# Substitutions in a minibinder for dUTP diphosphatase

The starting design is a 94-residue minibinder that lays two helices across strands and loops of dUTP diphosphatase from the Parcubacteria group. All structures and outcomes here are computed predictions, untested by experiment.

Target: MSNVRVKIKKLRPDVKLPAYALPGDAGMDIFSNEEDVTIQPGQRHIFAVGWALEYEPGYATLIWDKSGLAGKHGLKVMGGLFEYTYRGEYMICLLNTSDQPYEIKNGEKIAQMIIQPINTAELEEVEELSESVRGAGRYGHTGK

Starting binder: SLEERKRRTAKELFNMFLDDLEKFKKMFPSDEDVTEEEQRTFAKRRFRMFSYVGEELSKGELLELVKALKEELKDDPLGQKILDILEQFIKESN

Predicted starting complex, target first:
């Protein structure tokens, strides 16, 4: 497992910082650091997490659903890409896709995040693409 | 020195506010979709951040920071509304 140095700065007192729950977890849990809130059906709520990050170029922060919140309760993360140049407070938007209100208490897990290696693409426009292994043998390959 | 720390902190808060506002706006289809309540919540969160990160800055220094932000965002009506609310929180603080 490769590590990247990530600096984290608290922007308010008494904020709970992200953490891996178990060895081998892909993402760090993100916690609510605000008063209890009820998200109504169809409502979006923006959580301001109370911290900011710094890490080297070549990485981005990806925000992902917590499977329990998404699967059981229909709380979907909206957006979730943060650039390495972003120094502001992280903001996690949850949409309640269910028909039931859902209460998020202070200190509850609301999402998870991955510090993801990324590449900058250099696009070359072409008229045709070569055949891939996925396409090989599909069309015109079936003999009688 | 204290003055160097204060200057560095003011610059940090200035840049953080701009980053925060830019990220915040991207969560709405347009600036007109940001309600007055959402503006006030955002401003209050910035006030808490200013108070904590900028603990060493005087009320006057925080107000000068807001003035600088208003100039930077002079063509941004939503930014102006949010900064007016933030300014009021600062003026009303002890």
């Amino acid at each position: 497992m490769s590590n990247v140095r990530v600096k984290i700065k608290k922007l308010r007192p008494d904020v709970k910082l992200p953490a891996y729950a178990l060895p081998g977890d892909a993402g760090m849990d993100i916690f609510s650091n605000e008063e209890d809130v009820t998200i109504q059906p169809g409502q979006r709520h923006i959580f301001a997490v109370g911290w900011a990050l710094e890490y080297e170029p070549g990485y981005a922060t990806l925000i992902w659903d917590k499977s329990g919140l998404a699967g059981k309760h229909g709380l979907k993360v909206m957006g979730g890409l943060f650039e390495y140049t972003y120094r502001g407070e992280y903001m996690i938007c949850l949409l309640n896709t269910s028909d039931q209100p859902y209460e998020i208490k202070n200190g509850e897990k609301i999402a998870q995040m991955i510090i993801q290696p990324i590449n900058t693409a250099e696009l070359e426009e072409v008229e045709e693409l070569s055949e891939s292994v996925r396409g090989a043998g599909r069309y015109g390959h079936t003999g009688k | 020195s204290l003055e160097e720390r204060k200057r560095r902190t003011a610059k940090e808060l200035f840049n953080m506010f701009l980053d925060d506002l830019e990220k915040f706006k991207k969560m709405f289809p347009s600036d007109e979709d940001v309600t007055e309540e959402e503006q006030r919540t955002f401003a209050k969160r910035r006030f808490r951040m200013f108070s904590y990160v900028g603990e060493e800055l005087s009320k006057g220094e925080l107000l000068e920071l807001v003035k600088a932000l208003k100039e930077e965002l002079k063509d941004d009506p939503l930014g102006q509304k949010i900064l007016d609310i933030l300014e009021q929180f600062i003026k009303e603080s002890n």

Substitutions are always in the binder. Each variant is built from, and compared with, the best design so far.

## Arg45Gln + Met49Pro

In helix 2, Arg45 touches target Glu34, Ile46 and Ala48, while Met49 rests on target Leu11. Would binding be better or worse after these substitutions?

Far worse, the prediction says, with no reliable bound arrangement. Proline probably disrupts the helix, though this pair cannot isolate its effect.

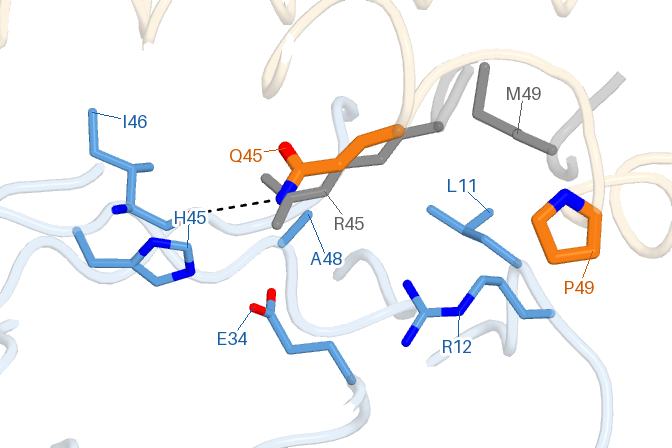
Arg45Gln + Met49Pro near target Leu11, Glu34 and Ile46, with old side chains gray, new ones orange and target residues blue. Dashes in these pictures mark polar contacts in a single prediction; the description keeps to bonds found in a majority of the models.

## Phe28Gln + Phe42Tyr

Binder loop residue Phe28 touches target Ile46, and Phe42 in helix 2 touches target Met91. If only improved binders are worth making, does this variant qualify?

It doesn't; predicted binding falls sharply, and its placement is uncertain. Added polarity may suit these hydrophobic partners poorly.

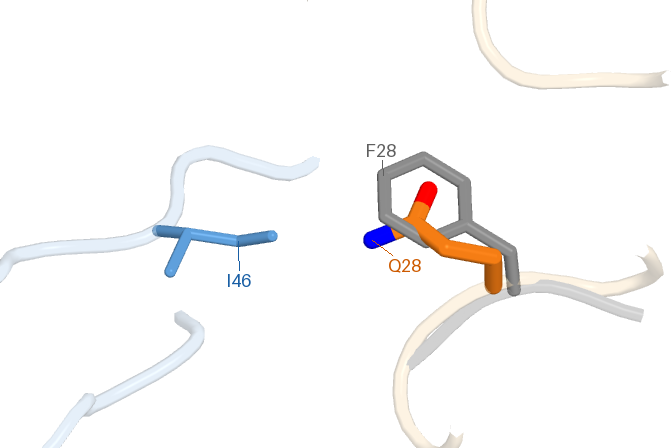
Phe28Gln beside target Ile46, laid onto the earlier design's pose.

## Met27Phe

Met27 in helix 1 lies against target Ile46 and Met91, and its backbone hydrogen-bonds to target Arg44. Does phenylalanine make a weaker binder?

No, a stronger one is predicted, and it is carried forward. Phe27 keeps those contacts and reaches target Cys93, so the ring probably fills this hydrophobic patch better.

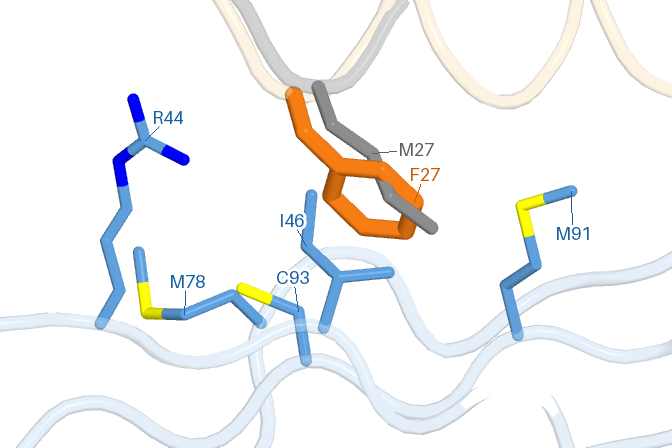
Met27Phe among target Arg44, Ile46, Met91 and Cys93.

## Arg46Asn

Arg46 in helix 2 forms a salt bridge with target Glu89. Will the target be bound less tightly with asparagine here?

Yes, far less tightly in the prediction, which finds no convincing complex. Short, neutral asparagine cannot make that bridge, suggesting the charge pair is an anchor.

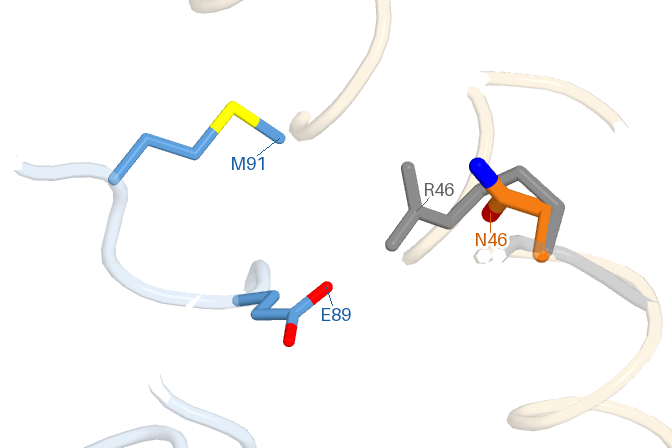
Arg46Asn near target Glu89 and Met91, laid onto the earlier design's pose.

## Lys23Met + Tyr52Ile

Lys23 in helix 1 lies against target Phe82 and Tyr86; Tyr52 in helix 2 covers target Lys10 through Pro13. Should this pair leave binding intact or change it?

Expect a large change for the worse. Met23 adds target Met91, but Ile52 reaches only target Arg12 and Pro13, and binder Val53 loses target Lys9. That reduced coverage is the likelier cause.

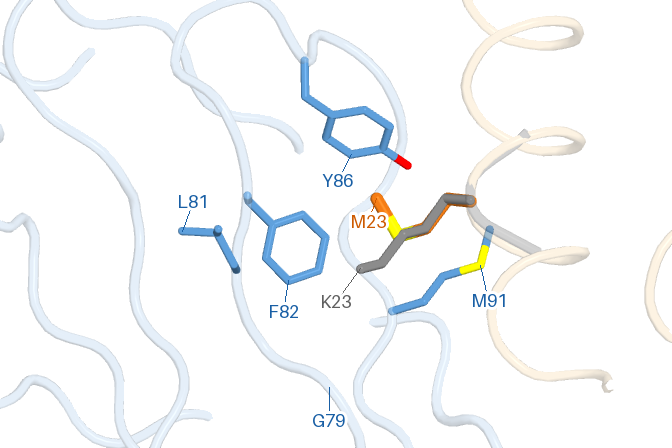
Lys23Met near target Phe82, Tyr86 and Met91.

## Phe27Gln + Arg48Trp

Binder Phe27 covers target Ile46, Met91 and Cys93, while Arg48 in helix 2 sits near the similarly charged target Arg12. Would this pair be a gain or a loss?

A large predicted loss, leaving the binder's position unclear. Losing the hydrophobic ring may outweigh any relief from repulsion, or tryptophan may fit poorly.

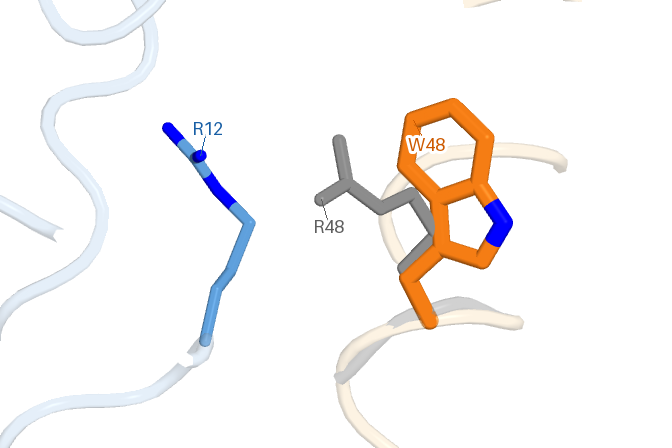
Arg48Trp beside target Arg12, laid onto the earlier design's pose.

## Glu22Gly + Met49Val

Glu22 in helix 1 has no consistent target contact, and binder Met49 touches target Leu11. Would this variant bind better or worse?

Better, as modelled, and both substitutions are kept. Val49 still touches Leu11, and binder Arg48 now leans against target Arg12. The contacts do not reveal which substitution helps.

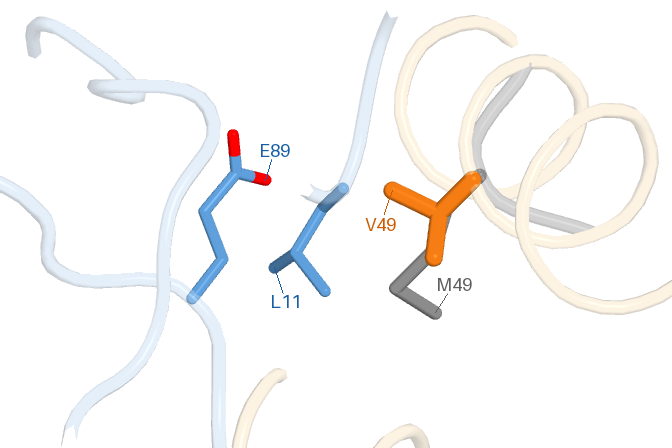
Met49Val near target Leu11 and Glu89.

## Met16Arg

Met16 in helix 1 also touches target Leu11. On a budget reserved for improvements, does arginine qualify?

It doesn't; predicted binding is flat, so Met16 stays. Arg16 retains Leu11, touches target Gly88 and hydrogen-bonds to the backbone of target Arg87. Binder Asp20 now sits near target Glu89, and their repulsion may offset those additions.

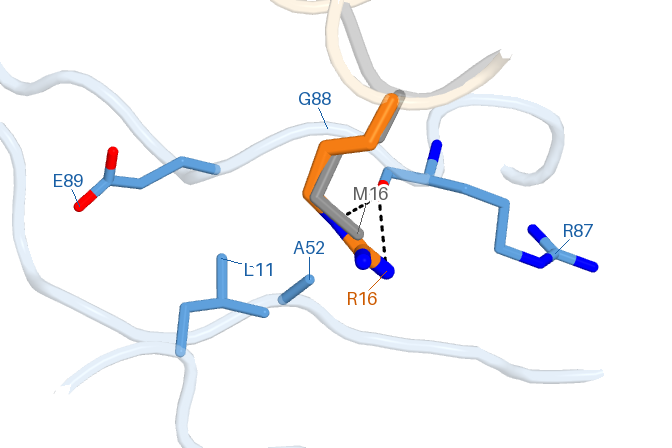
Met16Arg near target Leu11, Arg87 and Gly88.

## Met16Val + Asp20Asn

Binder Met16 meets target Leu11. One turn along, Asp20 hydrogen-bonds to the backbone of target Glu89 and touches target Met91. Does this pair weaken binding?

Yes, greatly, by prediction. Both new residues only graze the target, binder Lys23 loses its hydrogen bond to target Gly79, and binder Phe27 loses Met91. Helix 1 seems less well seated.

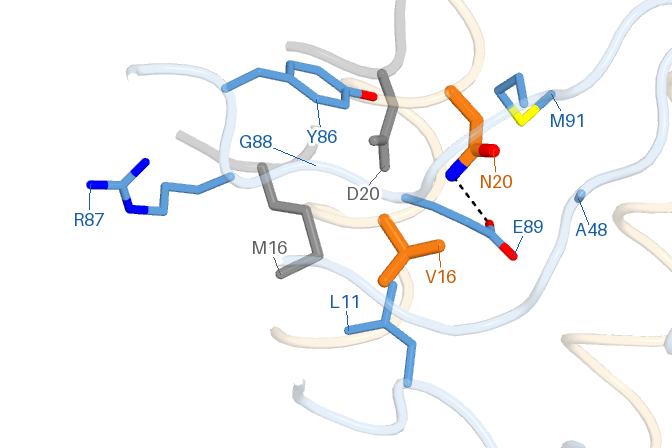
Met16Val + Asp20Asn near target Leu11, Glu89 and Met91.

## Lys23Arg + Tyr52Met

Binder Lys23 touches target Phe82 and Tyr86 and bonds to the Gly79 backbone; binder Tyr52 spans target Lys10 through Pro13. Will these substitutions loosen the hold on the target?

Yes, the computed hold is much looser. Yet Met52 keeps the same partners, and Arg23 adds a hydrogen bond to the backbone of target Leu81. The contacts don't explain this, though flexible methionine may replace a flat ring poorly.

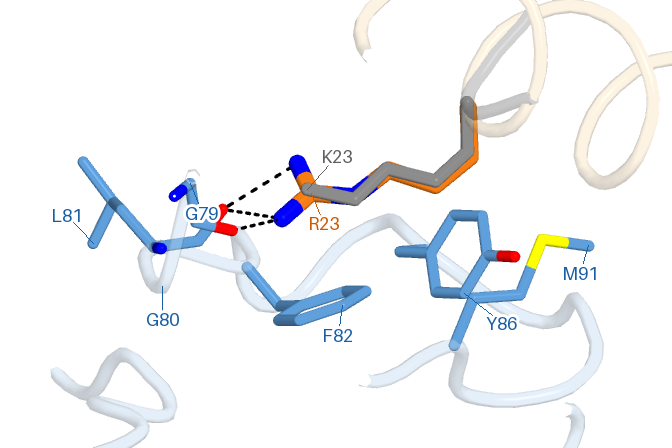
Lys23Arg near target Gly79, Leu81, Phe82 and Tyr86.

## Asp20Ser + Arg45His

Binder Asp20 meets target Glu89 and Met91. Binder Arg45 forms a salt bridge with target Glu34, bonds to the Ile46 backbone and touches Ala48. Should binding stay intact or change?

It should stay about intact, by prediction, and the pair is not adopted. Ser20 keeps the Glu89 backbone bond, while His45 hydrogen-bonds to Glu34 and touches Ala48. Binder Lys23 and Phe24 pick up target Met91, perhaps compensating for lost contacts.

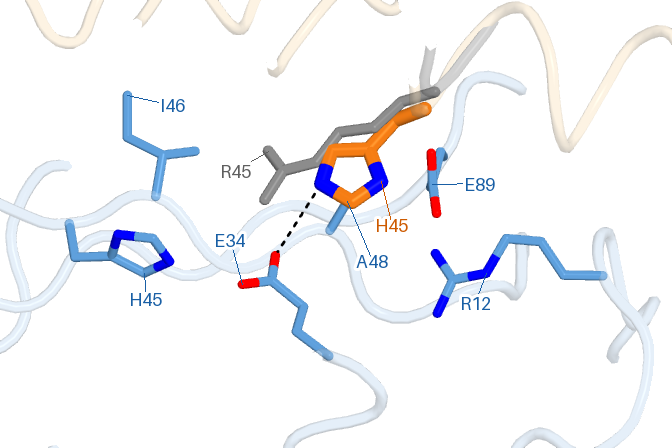
Arg45His near target Glu34, Ile46 and Ala48.

## Arg45Lys

Binder Arg45 again starts against target Glu34, Ile46 and Ala48. Would lysine be a gain or a loss?

Neither is predicted, so arginine stays. Lys45 reproduces the salt bridge, backbone bond and packing, which plausibly explains the tie.

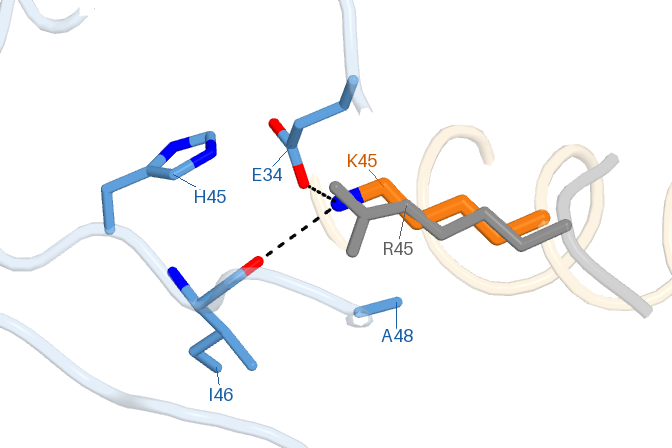
Arg45Lys near target Glu34, Ile46 and Ala48.

## Arg45Gln

Binder Arg45 pairs its charge with target Glu34. Would binding be better or worse with glutamine alone?

Neither; computed binding is similar, and arginine remains. Gln45 touches only target Ala48, so the bridge appears dispensable. This points to proline as the problem in Arg45Gln + Met49Pro.

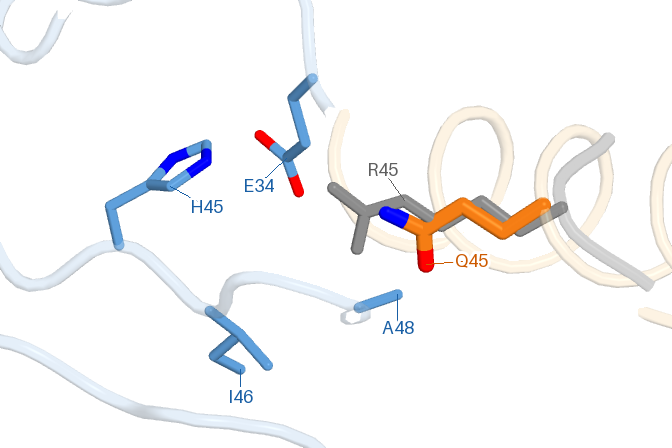
Arg45Gln near target Glu34, Ile46 and Ala48.

## Met16Val + Tyr52Gln

Binder Met16 and Tyr52 both touch target Leu11, and the tyrosine also covers that residue's neighbors. Does this variant earn a place among those that improve binding?

It doesn't; modelled binding drops steeply, with no dependable placement. Both replacements are smaller and may leave the Leu11 region poorly covered.

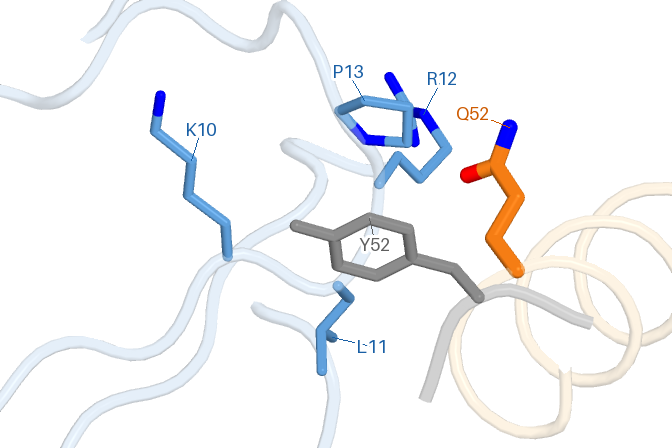
Tyr52Gln near target Lys10, Leu11, Arg12 and Pro13.

## Asp20Gln + Val49Glu

Binder Asp20 contacts target Glu89 and Met91, and binder Val49 rests on target Leu11. Is this variant a weaker binder?

Yes, it is predicted to be weaker. Gln20 touches target Gly88 and Met91 but lacks the backbone bond. Glu49 keeps Leu11 while bringing negative charge near Glu89. Either change could be responsible.

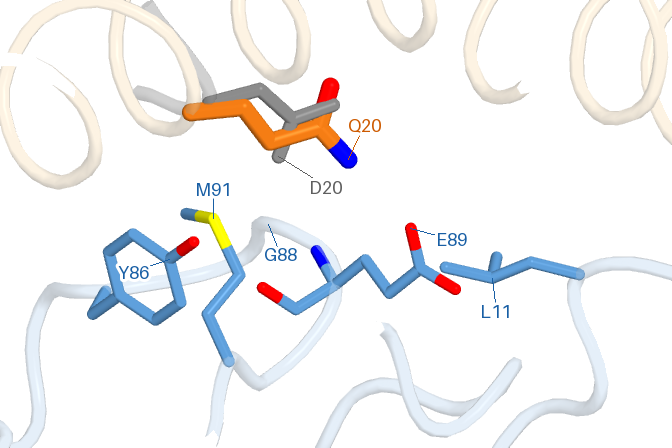
Asp20Gln near target Gly88, Glu89 and Met91.

## Lys23Val + Tyr52Gln

Binder Lys23 contacts target Gly79, Phe82 and Tyr86; binder Tyr52 lies along target Lys10 through Pro13. Will the target be bound less tightly?

Yes, far less tightly, as computed. Val23 trades the Gly79 bond for contact with target Met91, and Gln52 loses Lys10. Tyrosine's removal is again suspect, although valine may contribute.

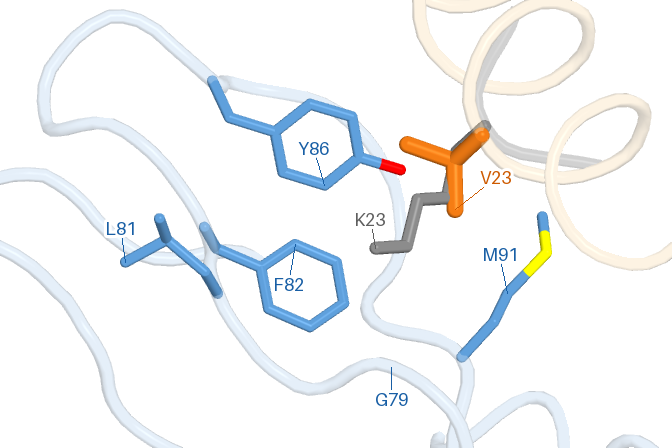
Lys23Val near target Phe82, Tyr86 and Met91.

## Lys23Met

Binder Lys23 bonds to the backbone of target Gly79 and rests against target Phe82 and Tyr86. Should methionine alone preserve binding or change it?

Preserve it, the prediction says, so lysine stays. Met23 loses the bond but touches both rings and target Met91, suggesting nonpolar contact suffices. That implicates Tyr52Ile in the earlier pairing.

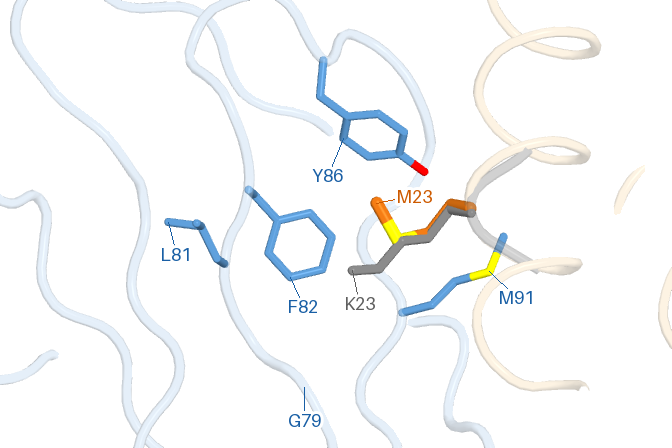
Lys23Met near target Gly79, Phe82, Tyr86 and Met91.

## Lys23Asp + Phe24Glu

In helix 1, Lys23 meets target Gly79, Phe82 and Tyr86, and Phe24 touches target Ile46. Would two acids be a gain or a loss?

A large modelled loss. Asp23 retains only Tyr86, Glu24 merely brushes target Met91, and binder Asp19 and Phe27 lose contacts too. Carboxylates probably fit this largely hydrophobic surface badly.

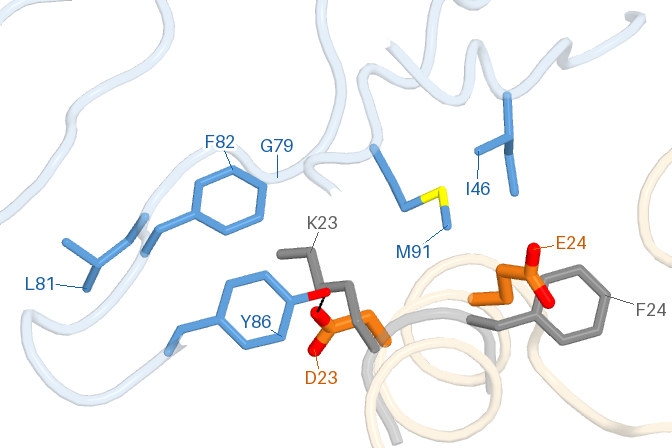
Lys23Asp + Phe24Glu near target Ile46, Phe82, Tyr86 and Met91.

## Asp20Glu + Lys26Ser

Binder Asp20 bonds to the backbone of target Glu89 and touches target Met91; Lys26 in helix 1 has no lasting target contact. Would binding be better or worse?

Better, by prediction, and both substitutions are kept. Glu20 retains the bond and lies against target Gly88 and Glu89 despite the like charge. Binder Met16 gains Gly88, and binder Lys23 and Phe24 gain Met91. The longer side chain may seat the helix better, but neither substitution is tested alone.

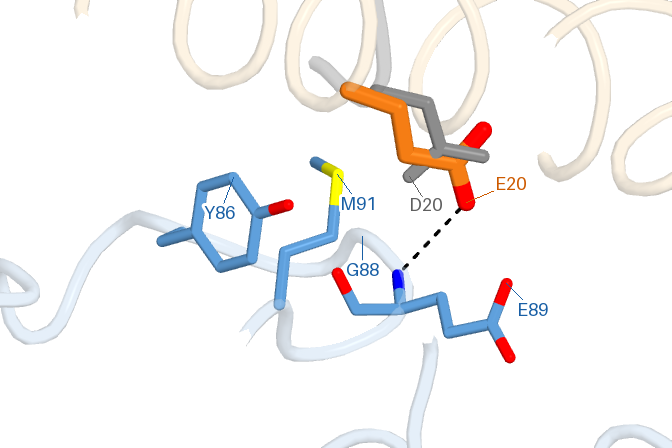
Asp20Glu near target Gly88, Glu89 and Met91.

## Asp20Glu + Glu22Gly + Lys26Ser + Met27Phe + Met49Val

The best design overall carries these substitutions. It is predicted to bind far better than the start, with a confidently modelled interface.

Final binder: SLEERKRRTAKELFNMFLDELGKFKSFFPSDEDVTEEEQRTFAKRRFRVFSYVGEELSKGELLELVKALKEELKDDPLGQKILDILEQFIKESN

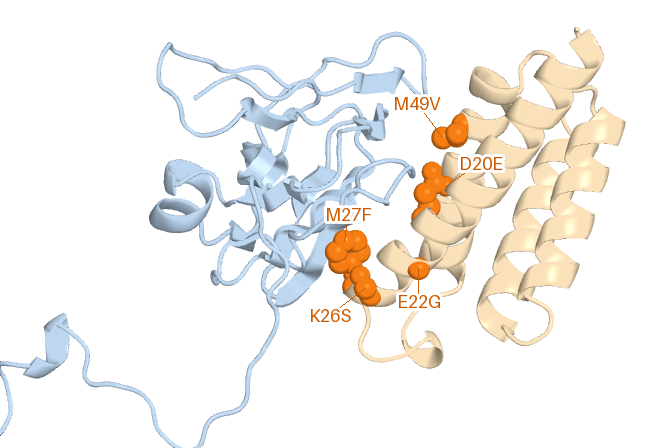
The final complex, with the target pale blue, the binder pale orange and side chains that differ from the start as orange spheres.

## What this target wants from a binder

The predictions favor hydrophobic coverage of two patches. Around target Ile46, Met91 and Cys93, they favor phenylalanine at binder position 27, flanked by Phe24 and Phe28. Around target Leu11, they favor binder Met16, Val49 and Tyr52. Every variant lacking that tyrosine fares far worse, though each carries a second substitution.

Among polar contacts, they favor keeping binder Arg46 paired with target Glu89, and a side chain at binder position 20 that hydrogen-bonds to the Glu89 backbone. Binder position 45 tolerates several polar residues, and position 23 accepts lysine or methionine against the target's aromatic rings.

The predictions argue against proline within helix 2, polar replacements for the interface's aromatic residues, and acids at binder positions 23, 24 and 49, although these cautions all rest on paired substitutions.